Side-chain changes in a minibinder against a bacterial STAS/SEC14 domain-containing protein

The target was a bacterial STAS/SEC14 domain-containing protein.

Target sequence: MGKVAEPVAAYVRAPSFDELLKYVSQLNLPELDQFVFRVIALRARRRAPNLSKTETELLMRINQGPPPDIQQRFRKLNSKRKAEKITPDEHQELLALIDRIEQFDVERVKYLAELANLRGTSLKALMKELDIRPPAMA

Starting binder sequence: MSFKEYLEEEIMEGFQELVEEFKDSPDIEDALEYFRELELANFGPDDSPETYQEYREEGLEFVDEILSKV

Computed backbone of the complex, before any changes:
């Protein structure tokens, strides 16, 4: 079934790419940054028709945190360190686990920003929408 | 290198990477704040509420000190 493409009304013409850039160039820096984020999100939606799968993958990565085996090993070795029973080899392993956990934390923030970009929203608004809270530590 | 020194360096490197990633973004402060909360959660004590609260308070001061250098 074909859609009939309706032309833009005769009294309203579509601007050329150069005309669009002219208007965009008049934005202040914060407005320009928001426009760029929206354009990137529009492009991503056009390139990935099944956008819900990409969002699902990002949501899964955002909610997982470091792999459970890494967390369990970190907690075990850190407990040995606190008890002053950690060996030199285990201490080096503990430091390497810090490195891996830190990288997962950095990537988690980047995944949130990527999802915000895909939805065309701010990071703060996305976190509110997803009910992302600091871990329960209070 | 000690555990505390190494952890401090790794956390600082994480903040520096996020600053570079978000330096032109209006979201930079929210990104850094969320990273801070993740760090506090990952390096808290294991299971004791009393031990956890003490470690959390020390961890908050530790992370706040590092953030003051960014």
């Amino acid at each position: 079934m074909g859609k009939v493409a309706e032309p833009v009304a005769a009294y309203v013409r579509a601007p050329s790419f150069d005309e669009l850039l002219k208007y965009v160039s008049q934005l202040n820096l914060p407005e320009l940054d928001q426009f760029v984020f929206r354009v990137i999100a529009l492009r991503a939606r056009r390139r990935a028709p099944n956008l819900s799968k990409t969002e699902t993958e990002l949501l899964m990565r955002i909610n997982q945190g470091p792999p459970p085996d890494i967390q369990q090993r970190f907690r075990k070795l850190n407990s040995k360190r606190k008890a002053e029973k950690i060996t030199p080899d285990e201490h080096q392993e503990l430091l390497a686990l810090i490195d891996r956990i830190e990288q997962f934390d950095v990537e988690r923030v980047k995944y949130l920003a990527e999802l915000a970009n895909l939805r065309g929203t701010s990071l703060k608004a996305l976190m509110k929408e997803l009910d992302i809270r600091p871990p329960a530590m209070a | 290198m000690s555990f505390k020194e190494y952890l401090e360096e790794e956390i600082m490197e994480g903040f520096q990477e996020l600053v570079e990633e978000f330096k032109d973004s209006p979201d930079i402060e929210d990104a850094l704040e969320y990273f801070r909360e993740l760090e506090l959660a990952n390096f808290g004590p294991d299971d004791s509420p009393e031990t956890y609260q003490e470690y959390r308070e020390e961890g908050l001061e530790f992370v706040d000190e590092i953030l003051s250098k960014v």

All structures and effects on binding described here were computed predictions rather than measurements.

1. The first round made the change Glu10Asp in the binder's first helix, where glutamate lay against target Ile98 and near the like-charged Asp99. The change was predicted to boost binding, and the variant became the parent sequence. Asp10 touched target Ile98, Asp99 and Glu102, the binder's Gly14 backbone hydrogen-bonded to Glu102, and binder Asp46 formed a salt bridge with target Lys82. The shorter side chain may have let the helix settle closer despite the neighbouring negative charges.

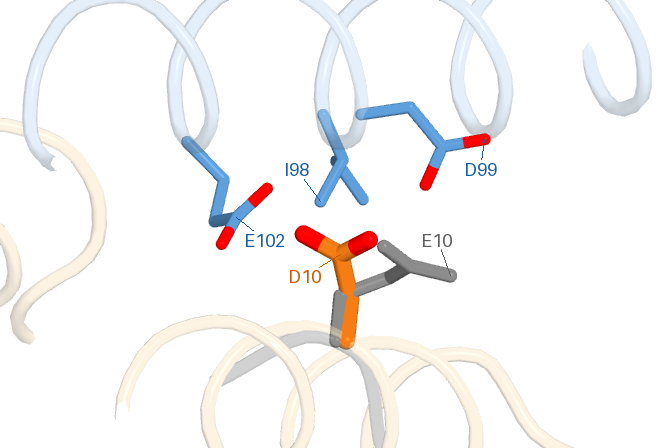
Glu10Asp, with the old side chain in gray, the new one in orange, and target Ile98, Asp99 and Glu102 in blue. Dashes in these pictures mark polar contacts in a single prediction; the text goes by what most predictions agree on, which may be fewer bonds.

2. In the second helix, Asn42Leu replaced a residue that touched target Ile101 and hydrogen-bonded to Asp105. The variant scored far below the parent sequence and was dropped. It could not be placed reliably on the target, possibly because leucine offers no hydrogen bond to that carboxylate.

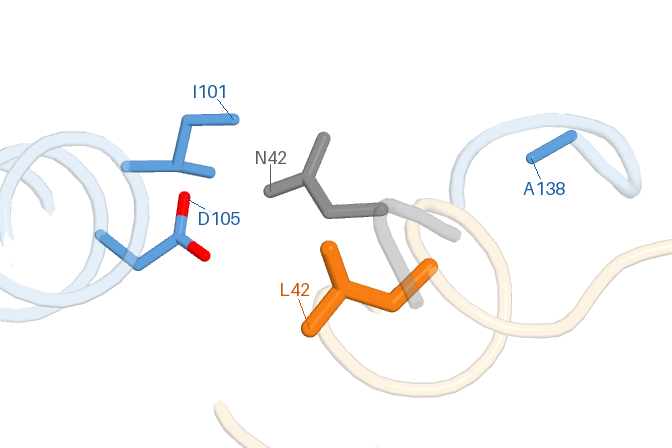
Asn42Leu overlaid on the parent pose, beside target Ile101 and Asp105.

3. Glu21Tyr altered a first-helix residue resting against target Lys110. Predicted binding was essentially unchanged, and glutamate was retained. Tyrosine met the same lysine, suggesting that this contact did not require a negative charge.

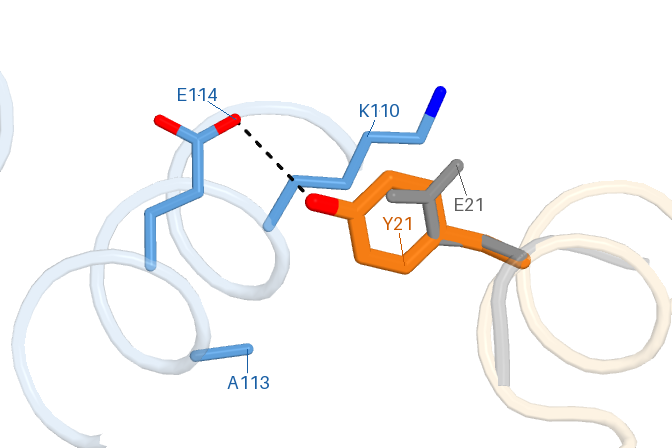
Glu21Tyr with target Lys110, Ala113 and Glu114.

4. Glu37Gly removed a second-helix side chain that leaned on target Pro134. This was expected to reduce affinity greatly and was not kept. No dependable binding arrangement emerged; glycine probably both sacrificed the proline contact and destabilized the helix.

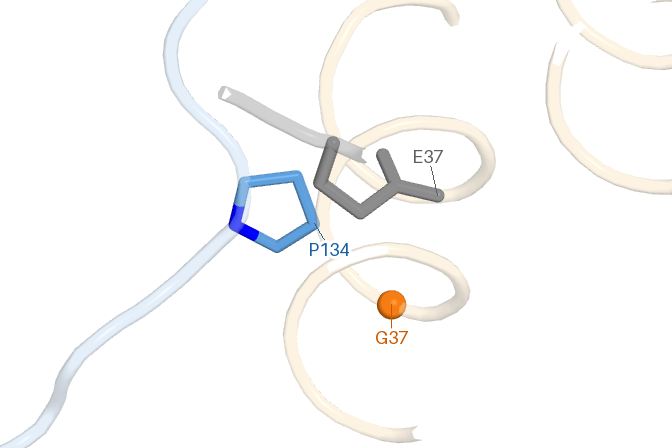
Glu37Gly overlaid on the parent pose, near target Pro134.

5. This round combined Tyr6Leu, Phe22Trp and Tyr52Arg. Binder Tyr6 had touched target Leu95 and hydrogen-bonded to Asp99, Phe22 had covered target Val109 and Ala113, and Tyr52, in the third helix, had met target Met137. Scoring far below the parent sequence, the variant was discarded. Its placement was uncertain, and a lost hydrogen bond, crowding by tryptophan or the new charge could each have contributed.

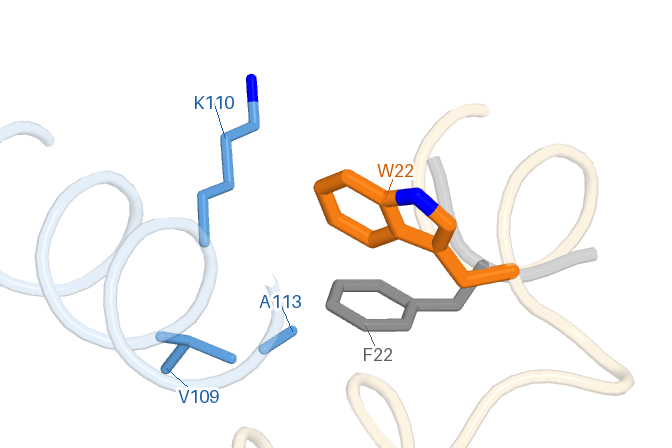
Phe22Trp overlaid on the parent pose, with target Val109, Lys110 and Ala113.

6. Phe22Lys, Glu37Gln and Ala41Ser came together, altering the phenylalanine on target Val109 and Ala113, the glutamate on Pro134 and the alanine on Pro135. The set was predicted to diminish binding sharply and was rejected. No convincing complex was obtained. Lysine on a nonpolar patch was a plausible cause, although its effect was not isolated.

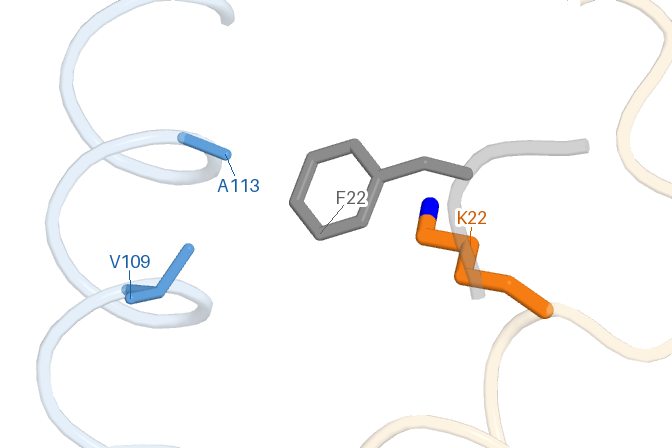
Phe22Lys overlaid on the parent pose, facing target Val109 and Ala113.

7. Glu17Trp replaced a first-helix glutamate that contacted target Val106 and formed a salt bridge with Lys110. The change was expected to reduce affinity, so glutamate stayed. Tryptophan found no lasting partner, and a new hydrogen bond from binder Tyr34 to target Arg108 apparently did not offset the lost charge pair.

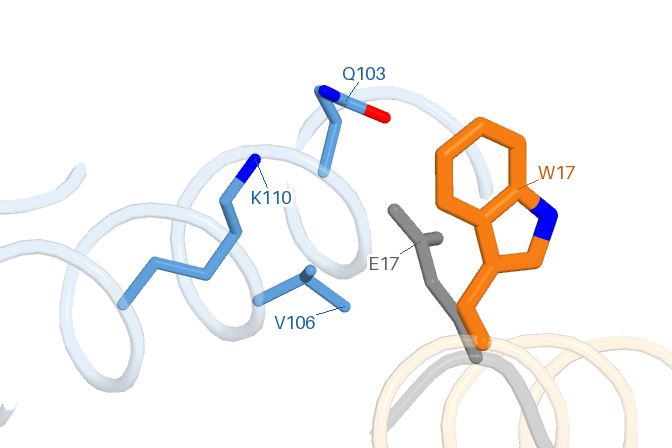
Glu17Trp with target Gln103, Val106 and Lys110.

8. The next changes were Asp10Lys, Glu13Tyr and Asp27Trp. Binder Asp10 had adjoined target Ile98, Asp99 and Glu102, Glu13 had grazed target Glu102, and Asp27 had touched target Ser122 and Leu123, hydrogen-bonding to the latter's backbone. The variant scored below the parent sequence and was set aside. Lys10 paired with target Asp99, Tyr13 made no stable contact, and Trp27 spread over target Phe37, Ala116, Asn117, Ser122 and Leu123. Losing the hydrogen bonds made by binder Asp27 and Gly14 may have outweighed these gains.

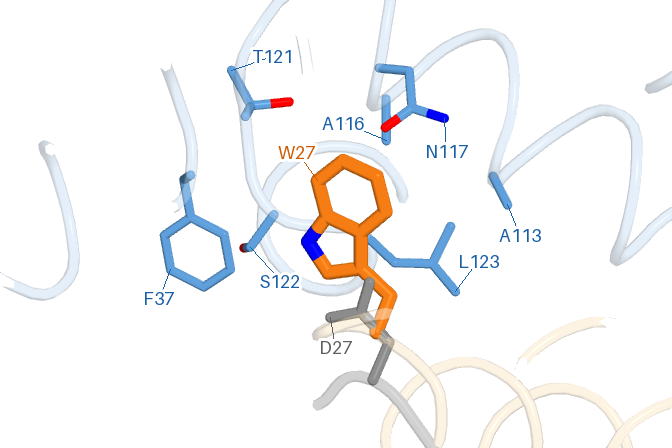
Asp27Trp among target Phe37, Ala116, Asn117, Ser122 and Leu123.

9. Asp10Asn neutralized the binder residue beside target Ile98, Asp99 and Glu102. It was predicted to diminish binding and was not adopted. Asparagine kept the Ile98 contact and hydrogen-bonded to Asp99, but no longer touched Glu102. Relieving charge repulsion would ordinarily help, so the contacts did not readily explain the result.

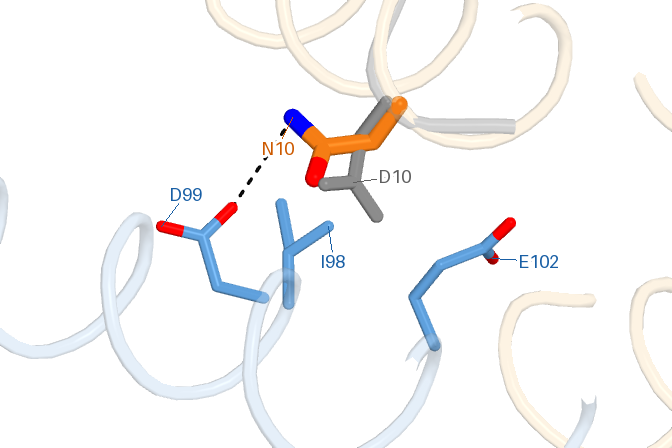
Asp10Asn with target Ile98, Asp99 and Glu102.

10. Asp30Glu, Tyr34Gln and Glu39Arg all fell in the second helix. The aspartate had met target Leu123 and Lys124, the tyrosine had nestled against target Leu112, Met127 and Ile132, and the glutamate had bordered the target's like-charged Asp105. Together they were expected to reduce affinity severely, and none was retained. The binder's position became indeterminate. Loss of the aromatic ring from a hydrophobic patch was a likely factor, though inseparable from the other changes.

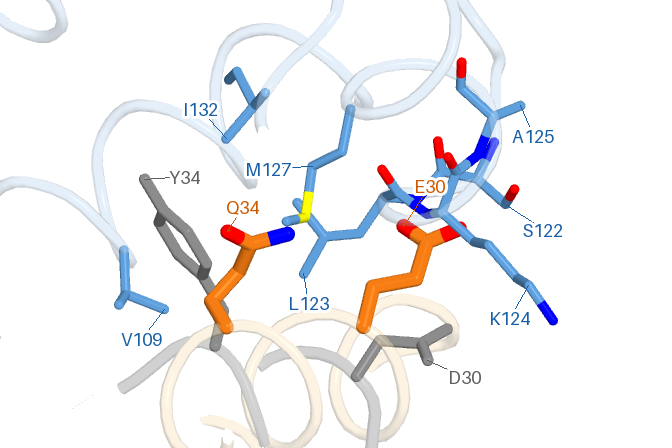
Tyr34Gln and Asp30Glu overlaid on the parent pose, near target Leu123, Lys124, Met127 and Ile132.

11. Leu38Gln changed a second-helix residue lying against target Asp105, Arg108 and Pro135. The variant scored below the parent sequence, which was kept. Of those partners, glutamine retained only Asp105, suggesting that branched, nonpolar leucine better fitted the proline ring and the arginine's aliphatic stem.

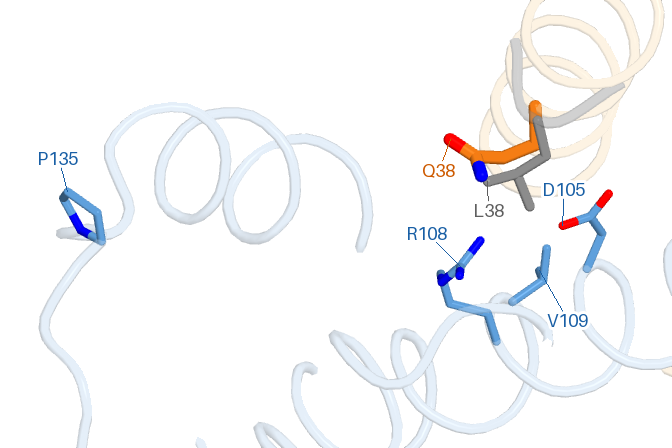
Leu38Gln with target Asp105, Arg108, Val109 and Pro135.

12. This round introduced Glu13Ser, Glu29Lys and Asp47Glu. Binder Glu13 had only brushed target Glu102, while Glu29 in the binder's second helix and Asp47 in the following loop had no persistent target contacts. The combination was expected to enhance affinity and became the new parent sequence. Ser13 hydrogen-bonded to target Glu102, Glu47 formed a salt bridge with target Lys82, and Lys29 remained unengaged. Binder Phe3 lost its contacts, but Met1 reached target Arg81, Asp10 formed a salt bridge with that arginine, and Ile11 met target Glu102. The new polar pairings probably helped, although no single change could be credited.

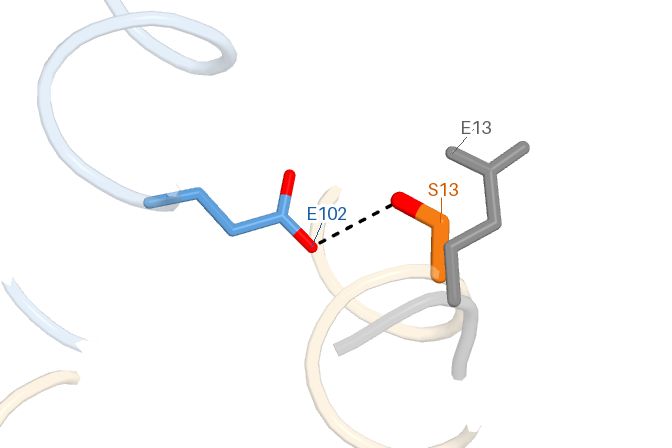
Glu13Ser beside target Glu102.

13. Tyr6Phe removed the hydroxyl from a first-helix residue that now only skimmed target Phe74, Arg81 and Ile98. It was predicted to diminish binding substantially and was discarded. Phenylalanine settled on target Leu95 and Ile98, while binder Met1 and Asp10 lost target Arg81, and binder Ile11 lost target Glu102. The more hydrophobic ring may have drawn the helix into a less favorable position.

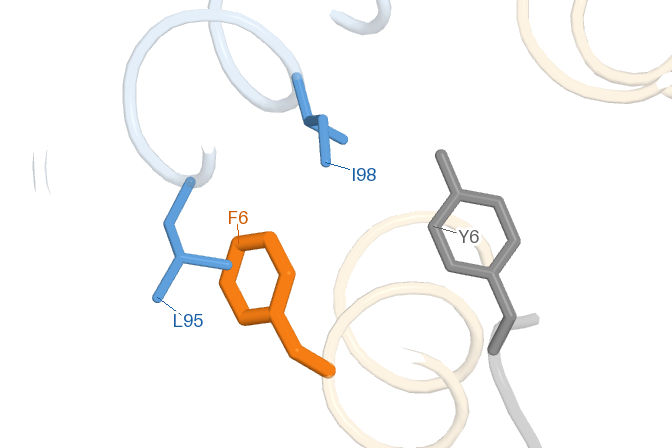
Tyr6Phe with target Leu95 and Ile98, the parent binder overlaid on the new pose.

14. Tyr34His altered the binder ring seated among target Val109, Leu112, Met127 and Ile132. This variant scored far below the parent sequence, and tyrosine remained. No trustworthy pose resulted, presumably because the smaller, more polar histidine covered this hydrophobic surface poorly, in keeping with round 10.

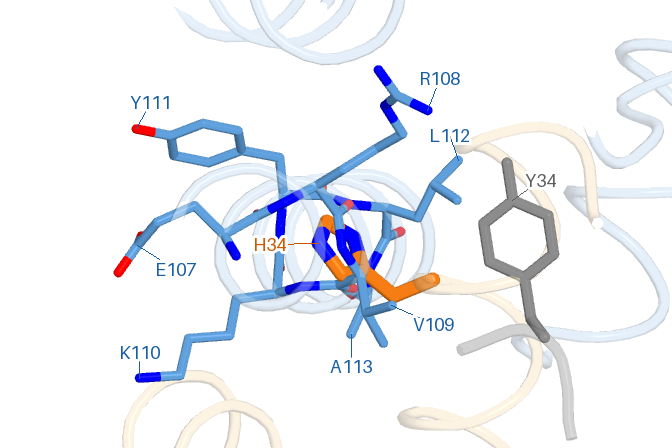
Tyr34His overlaid on the parent pose, near target Arg108, Val109 and Leu112.

15. Tyr6Asp, Glu37Trp and Pro45Tyr were made together. The tyrosine had lightly touched target Phe74, Arg81 and Ile98, the glutamate had rested on target Pro134, and the loop proline on target Arg75. The set was expected to reduce affinity greatly and was rejected. The new side chains met target Leu95, Pro134 and Met137, respectively. Binder Asp10 lost its salt bridge to target Arg81, and the Phe43 backbone its hydrogen bond to target Lys82, suggesting that disruption spread beyond the changed sites.

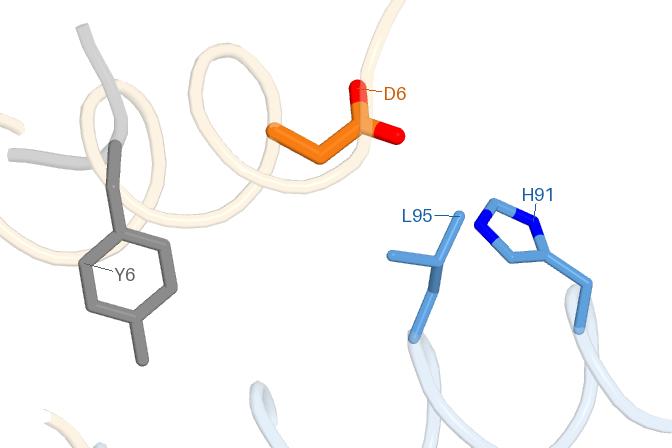
Tyr6Asp with target His91 and Leu95, the parent binder overlaid on the new pose.

16. Phe43Trp enlarged a second-helix residue that lay against target Lys82 and hydrogen-bonded to it through the backbone. The change was predicted to diminish binding and was not kept. Tryptophan contacted target Phe74 and Ile98 instead, and binder Glu47 lost its salt bridge, so the bulkier ring may have pulled this region away from target Lys82.

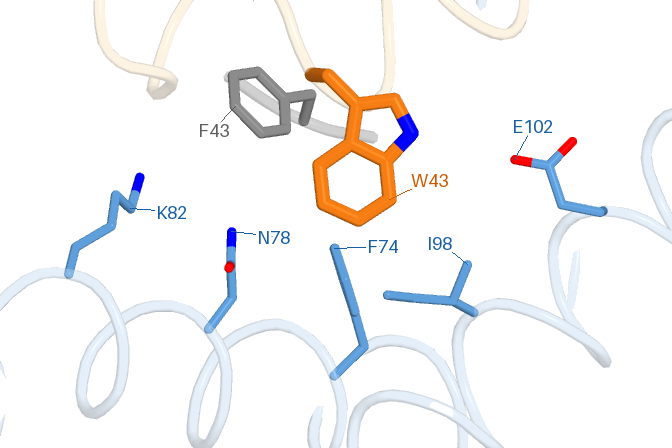
Phe43Trp with target Phe74, Lys82 and Ile98.

The best design came from round 12 and scored far above the starting binder. It carried Glu10Asp, Glu13Ser, Glu29Lys and Asp47Glu, and its interface was predicted with confidence.

Final sequence: MSFKEYLEEDIMSGFQELVEEFKDSPDIKDALEYFRELELANFGPDESPETYQEYREEGLEFVDEILSKV

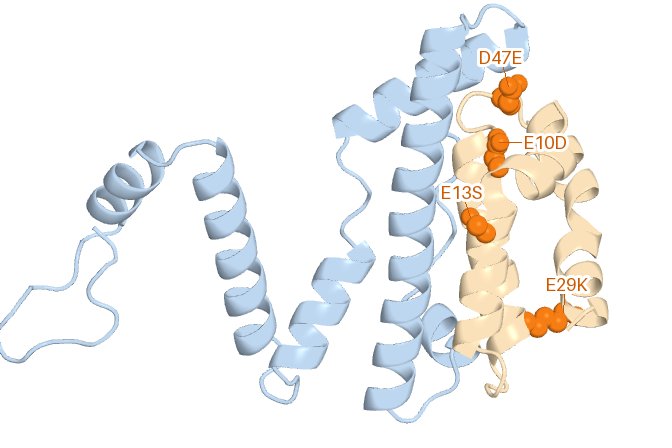
The final complex, with the target in pale blue, the binder in pale orange and side chains differing from the start as orange spheres.

Overall, the predictions favored a binder that combined hydrophobic coverage with well-placed polar groups. The nonpolar contacts called for tyrosine at position 34 against target Val109, Leu112, Met127 and Ile132, leucine at 38 beside target Pro135, and phenylalanine at 43 by target Lys82. Phenylalanine at 22 also seemed suitable, though it was only changed in combinations. Among polar binder residues, the predictions preferred Asp10 by target Arg81, Glu17 by target Lys110, Asn42 by target Asp105 and Glu37 on target Pro134. Ser13 and Glu47 were supported only as a group with Lys29, while position 21 tolerated tyrosine.

The predictions disfavored smaller polar residues at binder position 34, glutamine at 38, glycine at 37, leucine at 42, tryptophan at 17 or 43, and even a conservative replacement of Tyr6. Added bulk or an apparently better charge match brought no predicted benefit when existing hydrogen bonds and salt bridges were lost.